# Side-chain replacements in a nanobody against an archaeal DUF3368 protein

The target is a DUF3368 domain-containing protein from Archaea.

Target sequence: MKKYLAVSNAGPLIHLSKVSLLFLLRKLYGKVAVPLEVKVEVVDKGKEKGFLDAYIVEEAIGNWIEIVRVEIPSRLAEISEGIGLKKAEAKVIYFAFKNNITALLDDLPARDLARRLGVKVRGSLGVIVESLKNGFISKKEALKAVDDLSDIMYLSVDVYRLVKREIENFRF

Starting nanobody, numbered sequentially along the chain: QVQLQESGGGLVQAGGSLRLSCAASGNTDSSRPRGWYRQAPGKEREFVAGISWYGTFYADSVKGRFTISRDNAKNTVYLQMNSLKPEDTAVYYCAAQRGKGRGYYWGQGTQVTVSS

The predicted pose of the binder on its target:
Amino acid sequence: MKKYLAVSNAGPLIHLSKVSLLFLLRKLYGKVAVPLEVKVEVVDKGKEKGFLDAYIVEEAIGNWIEIVRVEIPSRLAEISEGIGLKKAEAKVIYFAFKNNITALLDDLPARDLARRLGVKVRGSLGVIVESLKNGFISKKEALKAVDDLSDIMYLSVDVYRLVKREIENFRF
Amino acid sequence: QVQLQESGGGLVQAGGSLRLSCAASGNTDSSRPRGWYRQAPGKEREFVAGISWYGTFYADSVKGRFTISRDNAKNTVYLQMNSLKPEDTAVYYCAAQRGKGRGYYWGQGTQVTVSS
Repeated sequence: MKKYLAVSNAGPLIHLSKVSLLFLLRKLYGKVAVPLEVKVEVVDKGKEKGFLDAYIVEEAIGNWIEIVRVEIPSRLAEISEGIGLKKAEAKVIYFAFKNNITALLDDLPARDLARRLGVKVRGSLGVIVESLKNGFISKKEALKAVDDLSDIMYLSVDVYRLVKREIENFRF
Repeated sequence: QVQLQESGGGLVQAGGSLRLSCAASGNTDSSRPRGWYRQAPGKEREFVAGISWYGTFYADSVKGRFTISRDNAKNTVYLQMNSLKPEDTAVYYCAAQRGKGRGYYWGQGTQVTVSS
């Protein structure tokens, strides 16, 4: 049995916390791994600036979010730097690749790299859709969640409409 | 657009209590996390207390003395401040998360002055 079913970058942690839906990660994955660099960005730096989502994520740490240390091969570090990825993003992708688990990523370049490596990717909107499919939230709640996320993260109109349609058309 | 209005500040002797209120209006969402911050003269704004889906959170300096709560029907967040100390003297701001990014809507602030 794998110790973790997912590893998360900053985006999903911040976005889901801002709309009070971080708990869905626990429901979907049980324990979620977070690289130290992601924790520093979200919690340590977030608390320095007084961001409320930092305190929400911090409370989950030591409960169902576990901090992991990740070392990446030099070649992956070079590729990531070349496409403008942060060190933390590269560590999320590598950890997901090595452990054959889901990478939770919202940033398009990070998602694209992960997919090219054969890593399963899920963003904040994907968490909402998967939660609906697992019966953790209703269709009405999923539609509200997509609207709430559209207020706080950068989404294209095409992605927004596609996701709303998928939810509206979902059947058990 | 969210508008926040604090009330309940004032002058109080050390050991006393105050209750701050923060009413939100405009395009509000009662499910969003809300918080209290404070800024003493010559210092940076610092976190005091927060309330979210998962519960409440407090700065170490106020734990056991301050309690944050919310009344969703009134879209109002409260800060009950007990056992006040002179170092609690500050302008207290309530905050609600903005849209994109990690910024906040801020209230105008309410002065709390604790005399010895």

All structures and binding outcomes here are computed, and none has been tested by experiment.

(1) The first round applies Y54F/K100A to the starting nanobody, the initial template. Tyr54 in CDR2 hydrogen-bonds to the target backbone at Leu22 and Phe23 and rests against both and Ile56. Lys100 in CDR3 bonds to the backbone of target Ser150 and lies against Ile152 and Tyr154. Computed binding goes down, and the template stays. The variant cannot be placed reliably. Both replacements remove a hydrogen-bonding group, which may matter, but their effects cannot be separated.

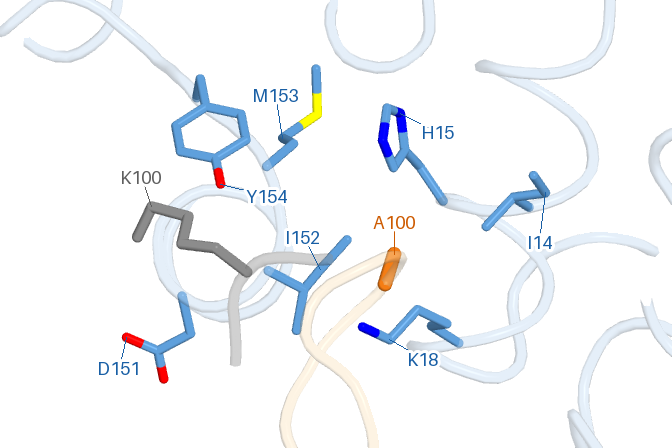
K100A near target Asp151, Ile152 and Tyr154, with the variant overlaid on the earlier pose, the old side chain gray, the new one orange and target residues blue. Dashes in these pictures mark polar contacts in a single prediction; only those that persist from model to model count as bonds in the text.

(2) F57S replaces a CDR2 ring that lies against target Ile56 and Glu59. Computed binding goes up, and this variant becomes the template. Ser57 has no lasting contact, but the nanobody shifts: Pro33 reaches target Val19, framework Tyr37 meets target Tyr55, and Glu44 forms a salt bridge with target Lys47. Meanwhile Asp29 loses its salt bridge to target Lys144, and Ser31 its bond to target Ser20. The benefit probably comes from this repositioning.

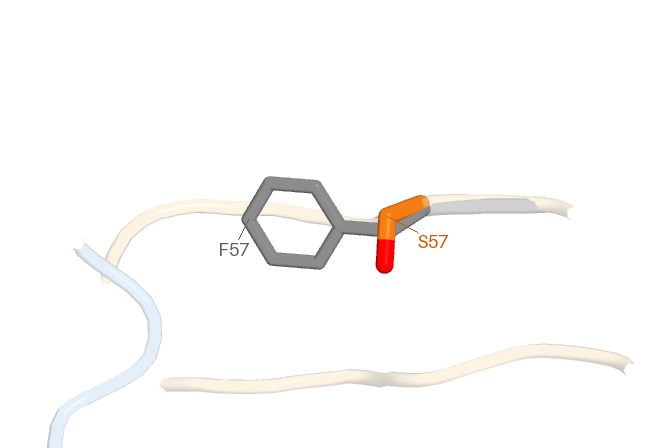
F57S, with the old nanobody overlaid on the new pose and no target residue near enough to draw.

(3) R34F/G99L alters Arg34 in CDR1, which has no persistent target contact, and Gly99 in CDR3, whose backbone hydrogen-bonds to target Lys18. Computed binding goes down sharply, so the pair is dropped. No dependable pose emerges. Leucine restricts the backbone more than glycine and might disturb the loop in this template, although either replacement could be responsible.

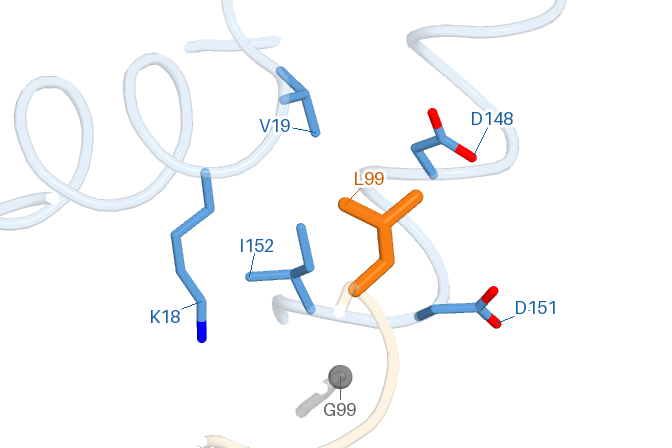
G99L beside target Lys18, Asp148 and Ile152.

(4) Gly101, another CDR3 residue whose backbone bonds to target Lys18, is changed by G101T. The result is a large fall in computed binding, and the template is unchanged. The model finds no convincing placement. A branched side chain may be hard to accommodate as the loop currently sits.

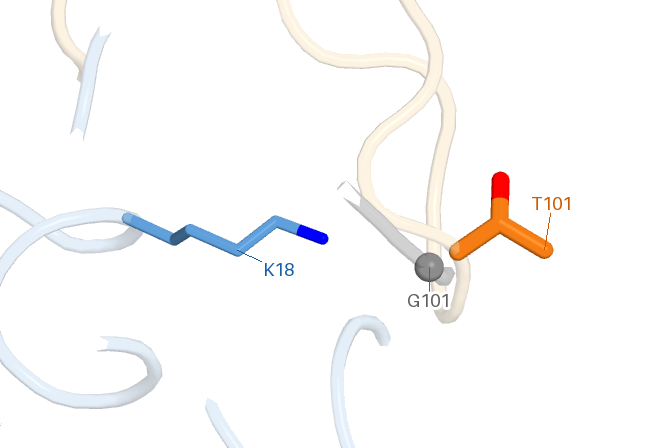
G101T next to target Lys18.

(5) Y104F removes the hydroxyl from a CDR3 tyrosine that rests on target Phe51 and Leu52. Computed binding goes down steeply, and Tyr104 stays. The variant's pose is uncertain. Since the ring is preserved, the earlier packing does not explain the loss, though a polar group may be useful here.

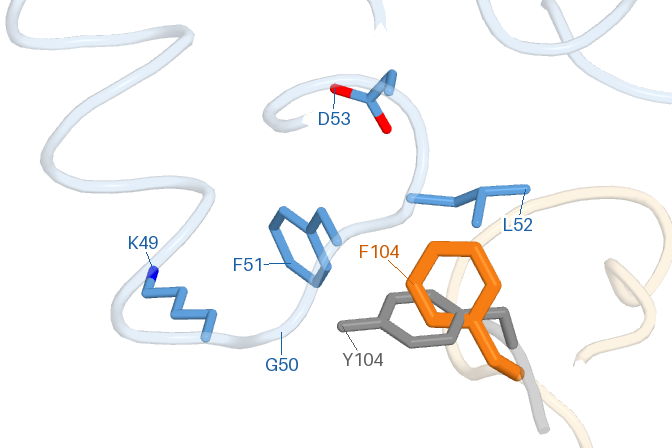
Y104F near target Gly50, Phe51 and Leu52.

(6) In P33I/S52D, the old residues are Pro33 in CDR1, which contacts target Val19, and Ser52 in CDR2, which grazes target Ser20. Computed binding again goes far down, and neither replacement is kept. With no trustworthy complex to inspect, the loss cannot be assigned to the altered CDR1 backbone or to the added charge.

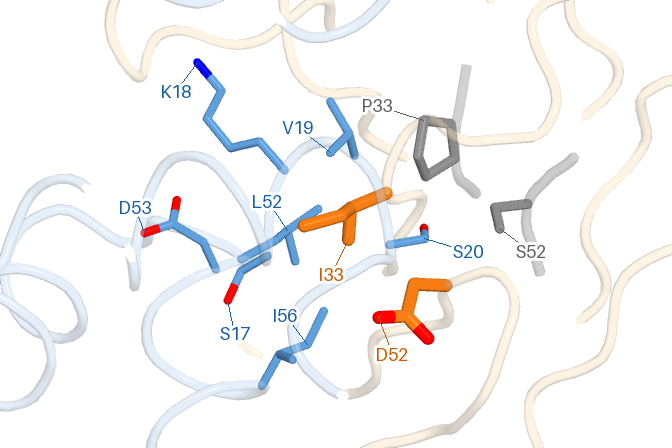
P33I/S52D among target Lys18, Val19, Ser20, Leu52 and Ile56.

(7) G99L/G101T replaces both CDR3 glycines that bond through their backbones to target Lys18. Computed binding goes down by a wide margin, leaving the template as it is. No reliable pose is found. This agrees with round 4, where Thr101 alone causes a large loss in the same template, and so says little about Leu99.

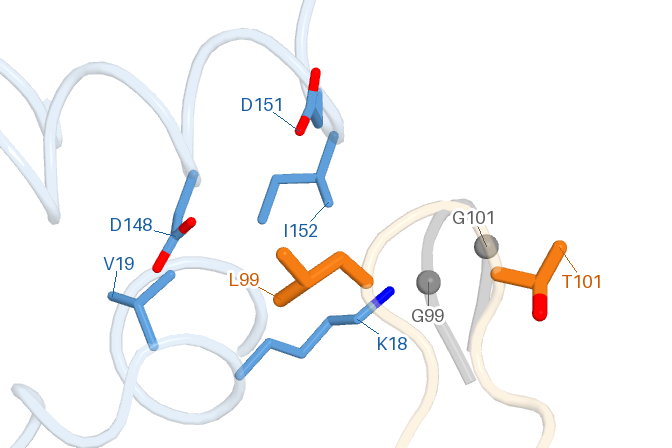
G99L/G101T near target Lys18, Asp148 and Ile152.

(8) S52D/Y104N changes the serine that brushes target Ser20 and the tyrosine that lies on target Phe51 and Leu52. With this pair computed binding goes up, and both are carried forward. Asp52 now sits against target Ser20, while Asn104 hydrogen-bonds to the backbone of target Gly50 and touches Leu52. The pose shifts, restoring the links from Asp29 to target Lys144 and from Ser31 to target Ser20, while Glu44 gives up its salt bridge. An amide can satisfy an exposed backbone group as phenylalanine cannot, which would fit round 5, but the credit belongs to the pair.

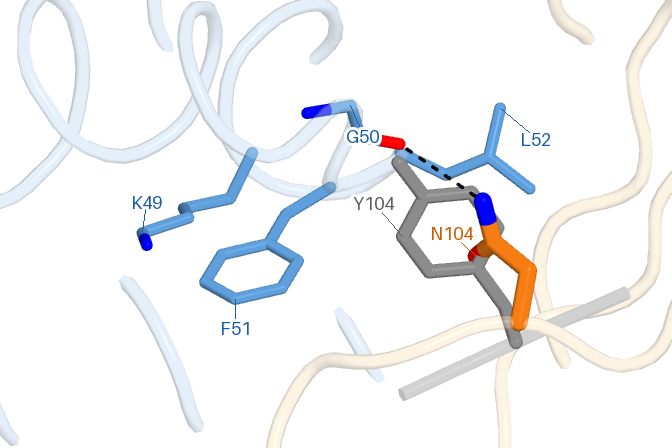
Y104N beside target Gly50, Phe51 and Leu52.

(9) Next comes P33I/G99L. In the current pose Pro33 contacts target Lys18, Leu52 and Ile56, and Gly99 still bonds to target Lys18. Computed binding goes up, giving a new template. Ile33 lies against target Leu52, Asp53 and Ile56. Leu99 keeps the backbone bond and adds contact with target Asp148 and Ile152. Arg32 also moves against target Lys18, Val19 and Ser20, as Ser31 loses its hydrogen bonds. The aliphatic side chains plausibly cover nonpolar surface more fully. Both appeared in earlier losing variants, so their value seems to depend on the surrounding sequence and pose.

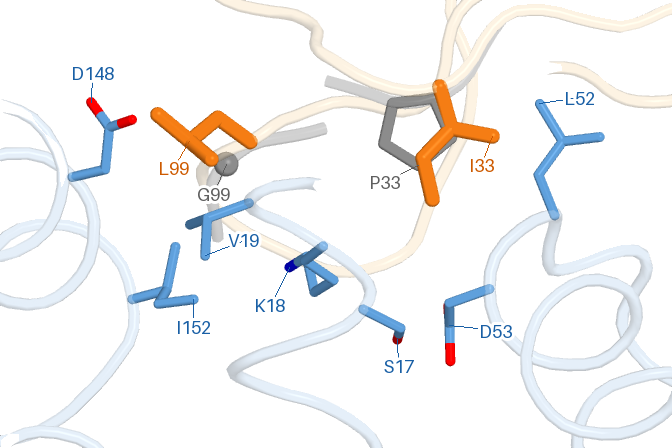
P33I/G99L with target Lys18, Leu52, Asp53, Ile56, Asp148 and Ile152.

(10) W53A/Y54R/G101T replaces Trp53 and Tyr54 in CDR2, which rest on target Ser20 and Phe23 respectively, together with Gly101 at target Lys18. The round sends computed binding up, and all three enter the template. Ala53 only skims target Ser20, Arg54 takes over the contact with Phe23, and Thr101 preserves the backbone bond to Lys18. Arg102 gains a bond to the backbone of target Val42, while Arg32 loses its recent contacts. Removing bulk from CDR2 may let CDR3 settle better, though no single replacement is isolated. Threonine at 101, costly in round 4, is tolerated in this setting.

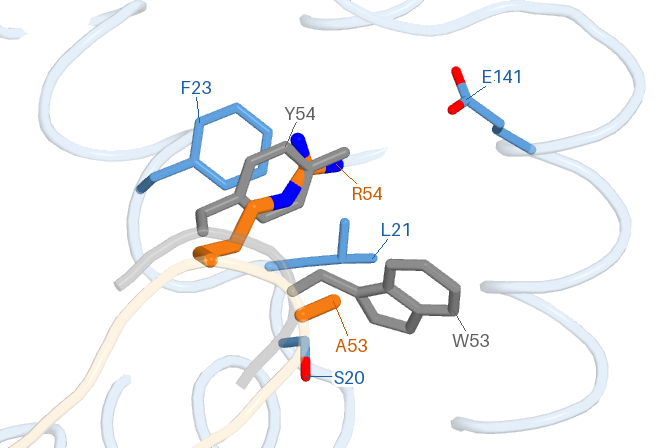
W53A/Y54R near target Ser20, Leu21, Phe23 and Glu141.

(11) R34F is tried alone, at a CDR1 position that now just reaches target Leu52. Computed binding is essentially unchanged, and Arg34 is retained. Phe34 makes the same marginal contact, and Ser57 gains some contact with target Glu59. Position 34 appears too peripheral for a ring to help.

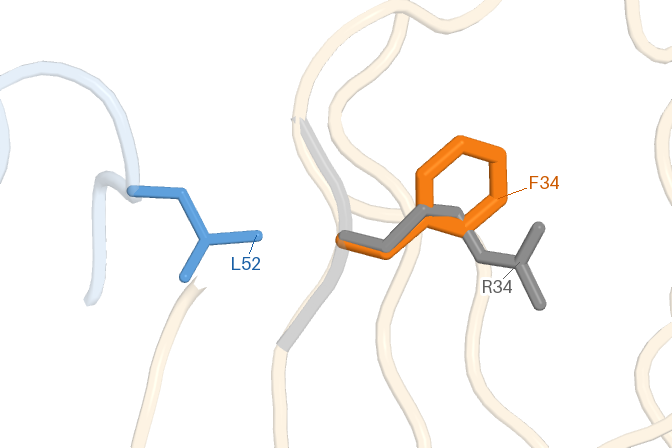
R34F near target Leu52.

(12) S57F restores the original CDR2 residue in place of a serine that by now hydrogen-bonds to target Glu59. Computed binding holds about level, so the template keeps Ser57. Phe57 lies against target Tyr55 and Ile56, apparently trading a polar bond for packing of similar worth. The advantage of serine in round 2 thus seems specific to that earlier design.

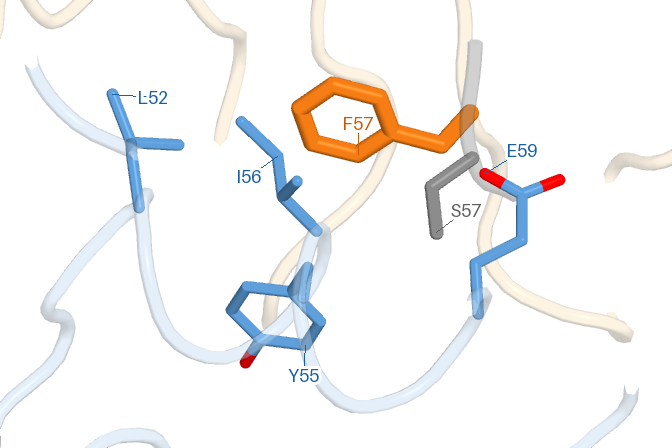
S57F beside target Tyr55, Ile56 and Glu59.

(13) I33Y puts an aromatic ring where the CDR1 isoleucine meets target Leu52, Asp53 and Ile56. Down goes computed binding, by a large amount, and Ile33 stays. The variant has no well-defined pose. The site accepts proline and isoleucine, so tyrosine is probably too large for it.

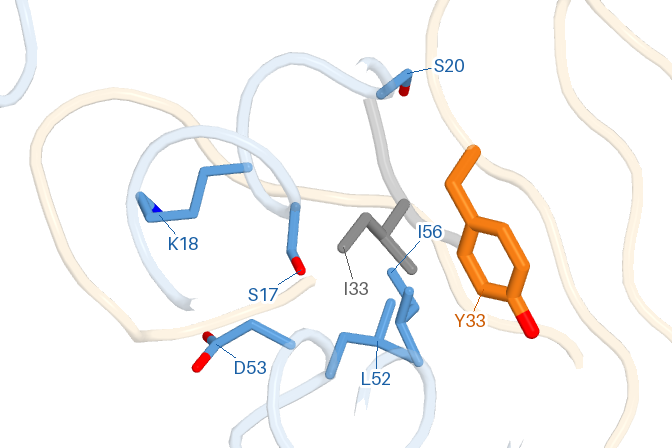
I33Y among target Lys18, Leu52, Asp53 and Ile56.

(14) D52T/Q97M alters Asp52, which sits against target Ser20, and Gln97 in CDR3, which contacts target Lys18, Leu52 and Asp53 and hydrogen-bonds to the last. Computed binding goes down heavily, and the pair is discarded. Thr52 touches target Ile56 instead of Ser20. Met97 keeps the glutamine's neighbours but cannot form its bond, and Ile33 loses contact with target Asp53 and Ile56. Leaving the target's carboxylate beside a nonpolar side chain is a plausible cost, although Thr52 may contribute as well.

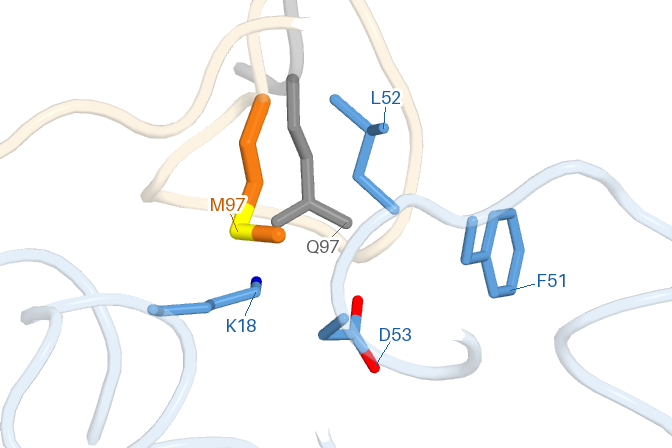
Q97M beside target Lys18, Leu52 and Asp53.

(15) I33Y/R54D changes the isoleucine at target Leu52, Asp53 and Ile56, along with the arginine lying on target Phe23. Computed binding goes down substantially, and the template stands. No credible placement results. Tyr33 alone produces such a loss in round 13, so the charge reversal at 54 cannot be judged.

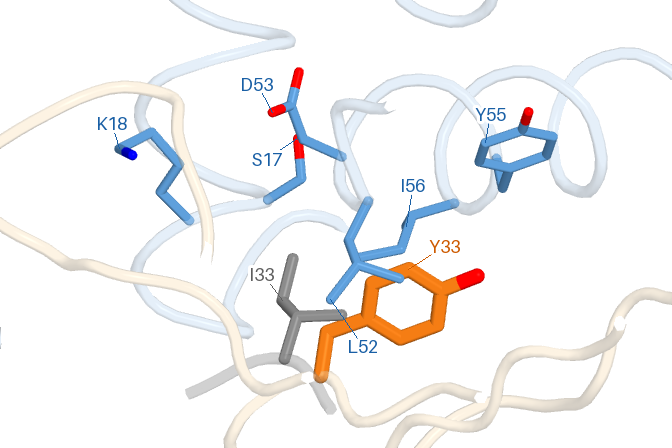
I33Y near target Leu52, Asp53, Tyr55 and Ile56.

(16) K100S shortens a CDR3 lysine that now rests against target Asp151. There is no appreciable change in computed binding, and Lys100 remains. Ser100 makes only glancing contact with target Lys18 and Asp151, suggesting that the lysine's length and charge add little in this pose.

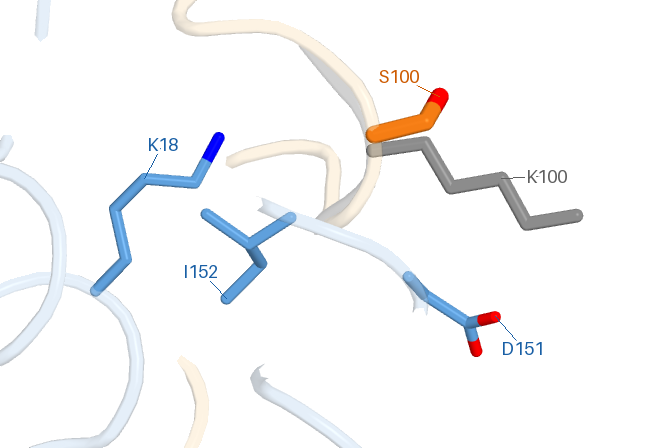
K100S near target Lys18, Asp151 and Ile152.

The best design is the template from round 10, which carries P33I/S52D/W53A/Y54R/F57S/G99L/G101T/Y104N. Its computed binding is far above that of the starting nanobody, and its interface is predicted with confidence.

Final sequence: QVQLQESGGGLVQAGGSLRLSCAASGNTDSSRIRGWYRQAPGKEREFVAGIDARGTSYADSVKGRFTISRDNAKNTVYLQMNSLKPEDTAVYYCAAQRLKTRGNYWGQGTQVTVSS

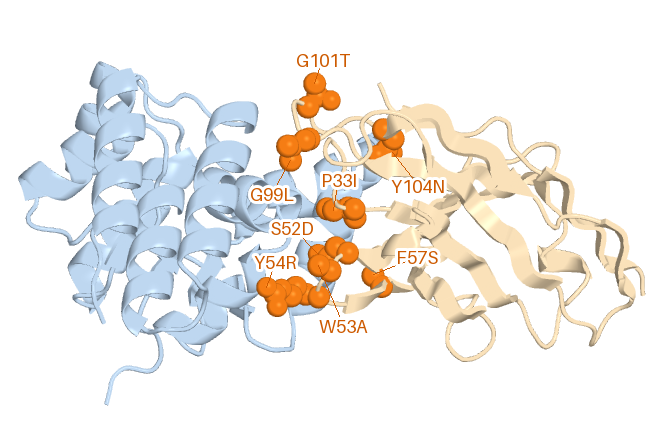
The whole final complex, with the target pale blue, the nanobody pale orange and side chains that differ from the start as orange spheres.

The predictions favor a binder that covers the target's Leu52, Tyr55 and Ile56 with nonpolar groups, supplied here by a compact aliphatic side chain at 33 and framework Tyr37 and Phe47. Nearby they favor polar partners: Gln97 and Arg102 for target Asp53, and Tyr37 and Asn104 for the backbone of target Gly50. The CDR3 backbone at 99 and 101 holds target Lys18, with Leu99 reaching target Ile152. Nanobody Asp29 and Arg32 form salt bridges with target Lys144 and Asp148, while Asp52 and Arg54 meet target Ser20 and Phe23. Several of these residues arrive in combination or are never varied, so their individual worth is uncertain.

In the final template, positions 34, 57 and 100 tolerate the alternatives tried. The predictions disfavor tyrosine at 33, threonine at 52 combined with methionine at 97, and, in the earlier template where it is tested, phenylalanine at 104. Replacements at 33, 52, 99 and 101 occur in both losing and winning variants, so each is best judged together with its neighbours and the pose they produce.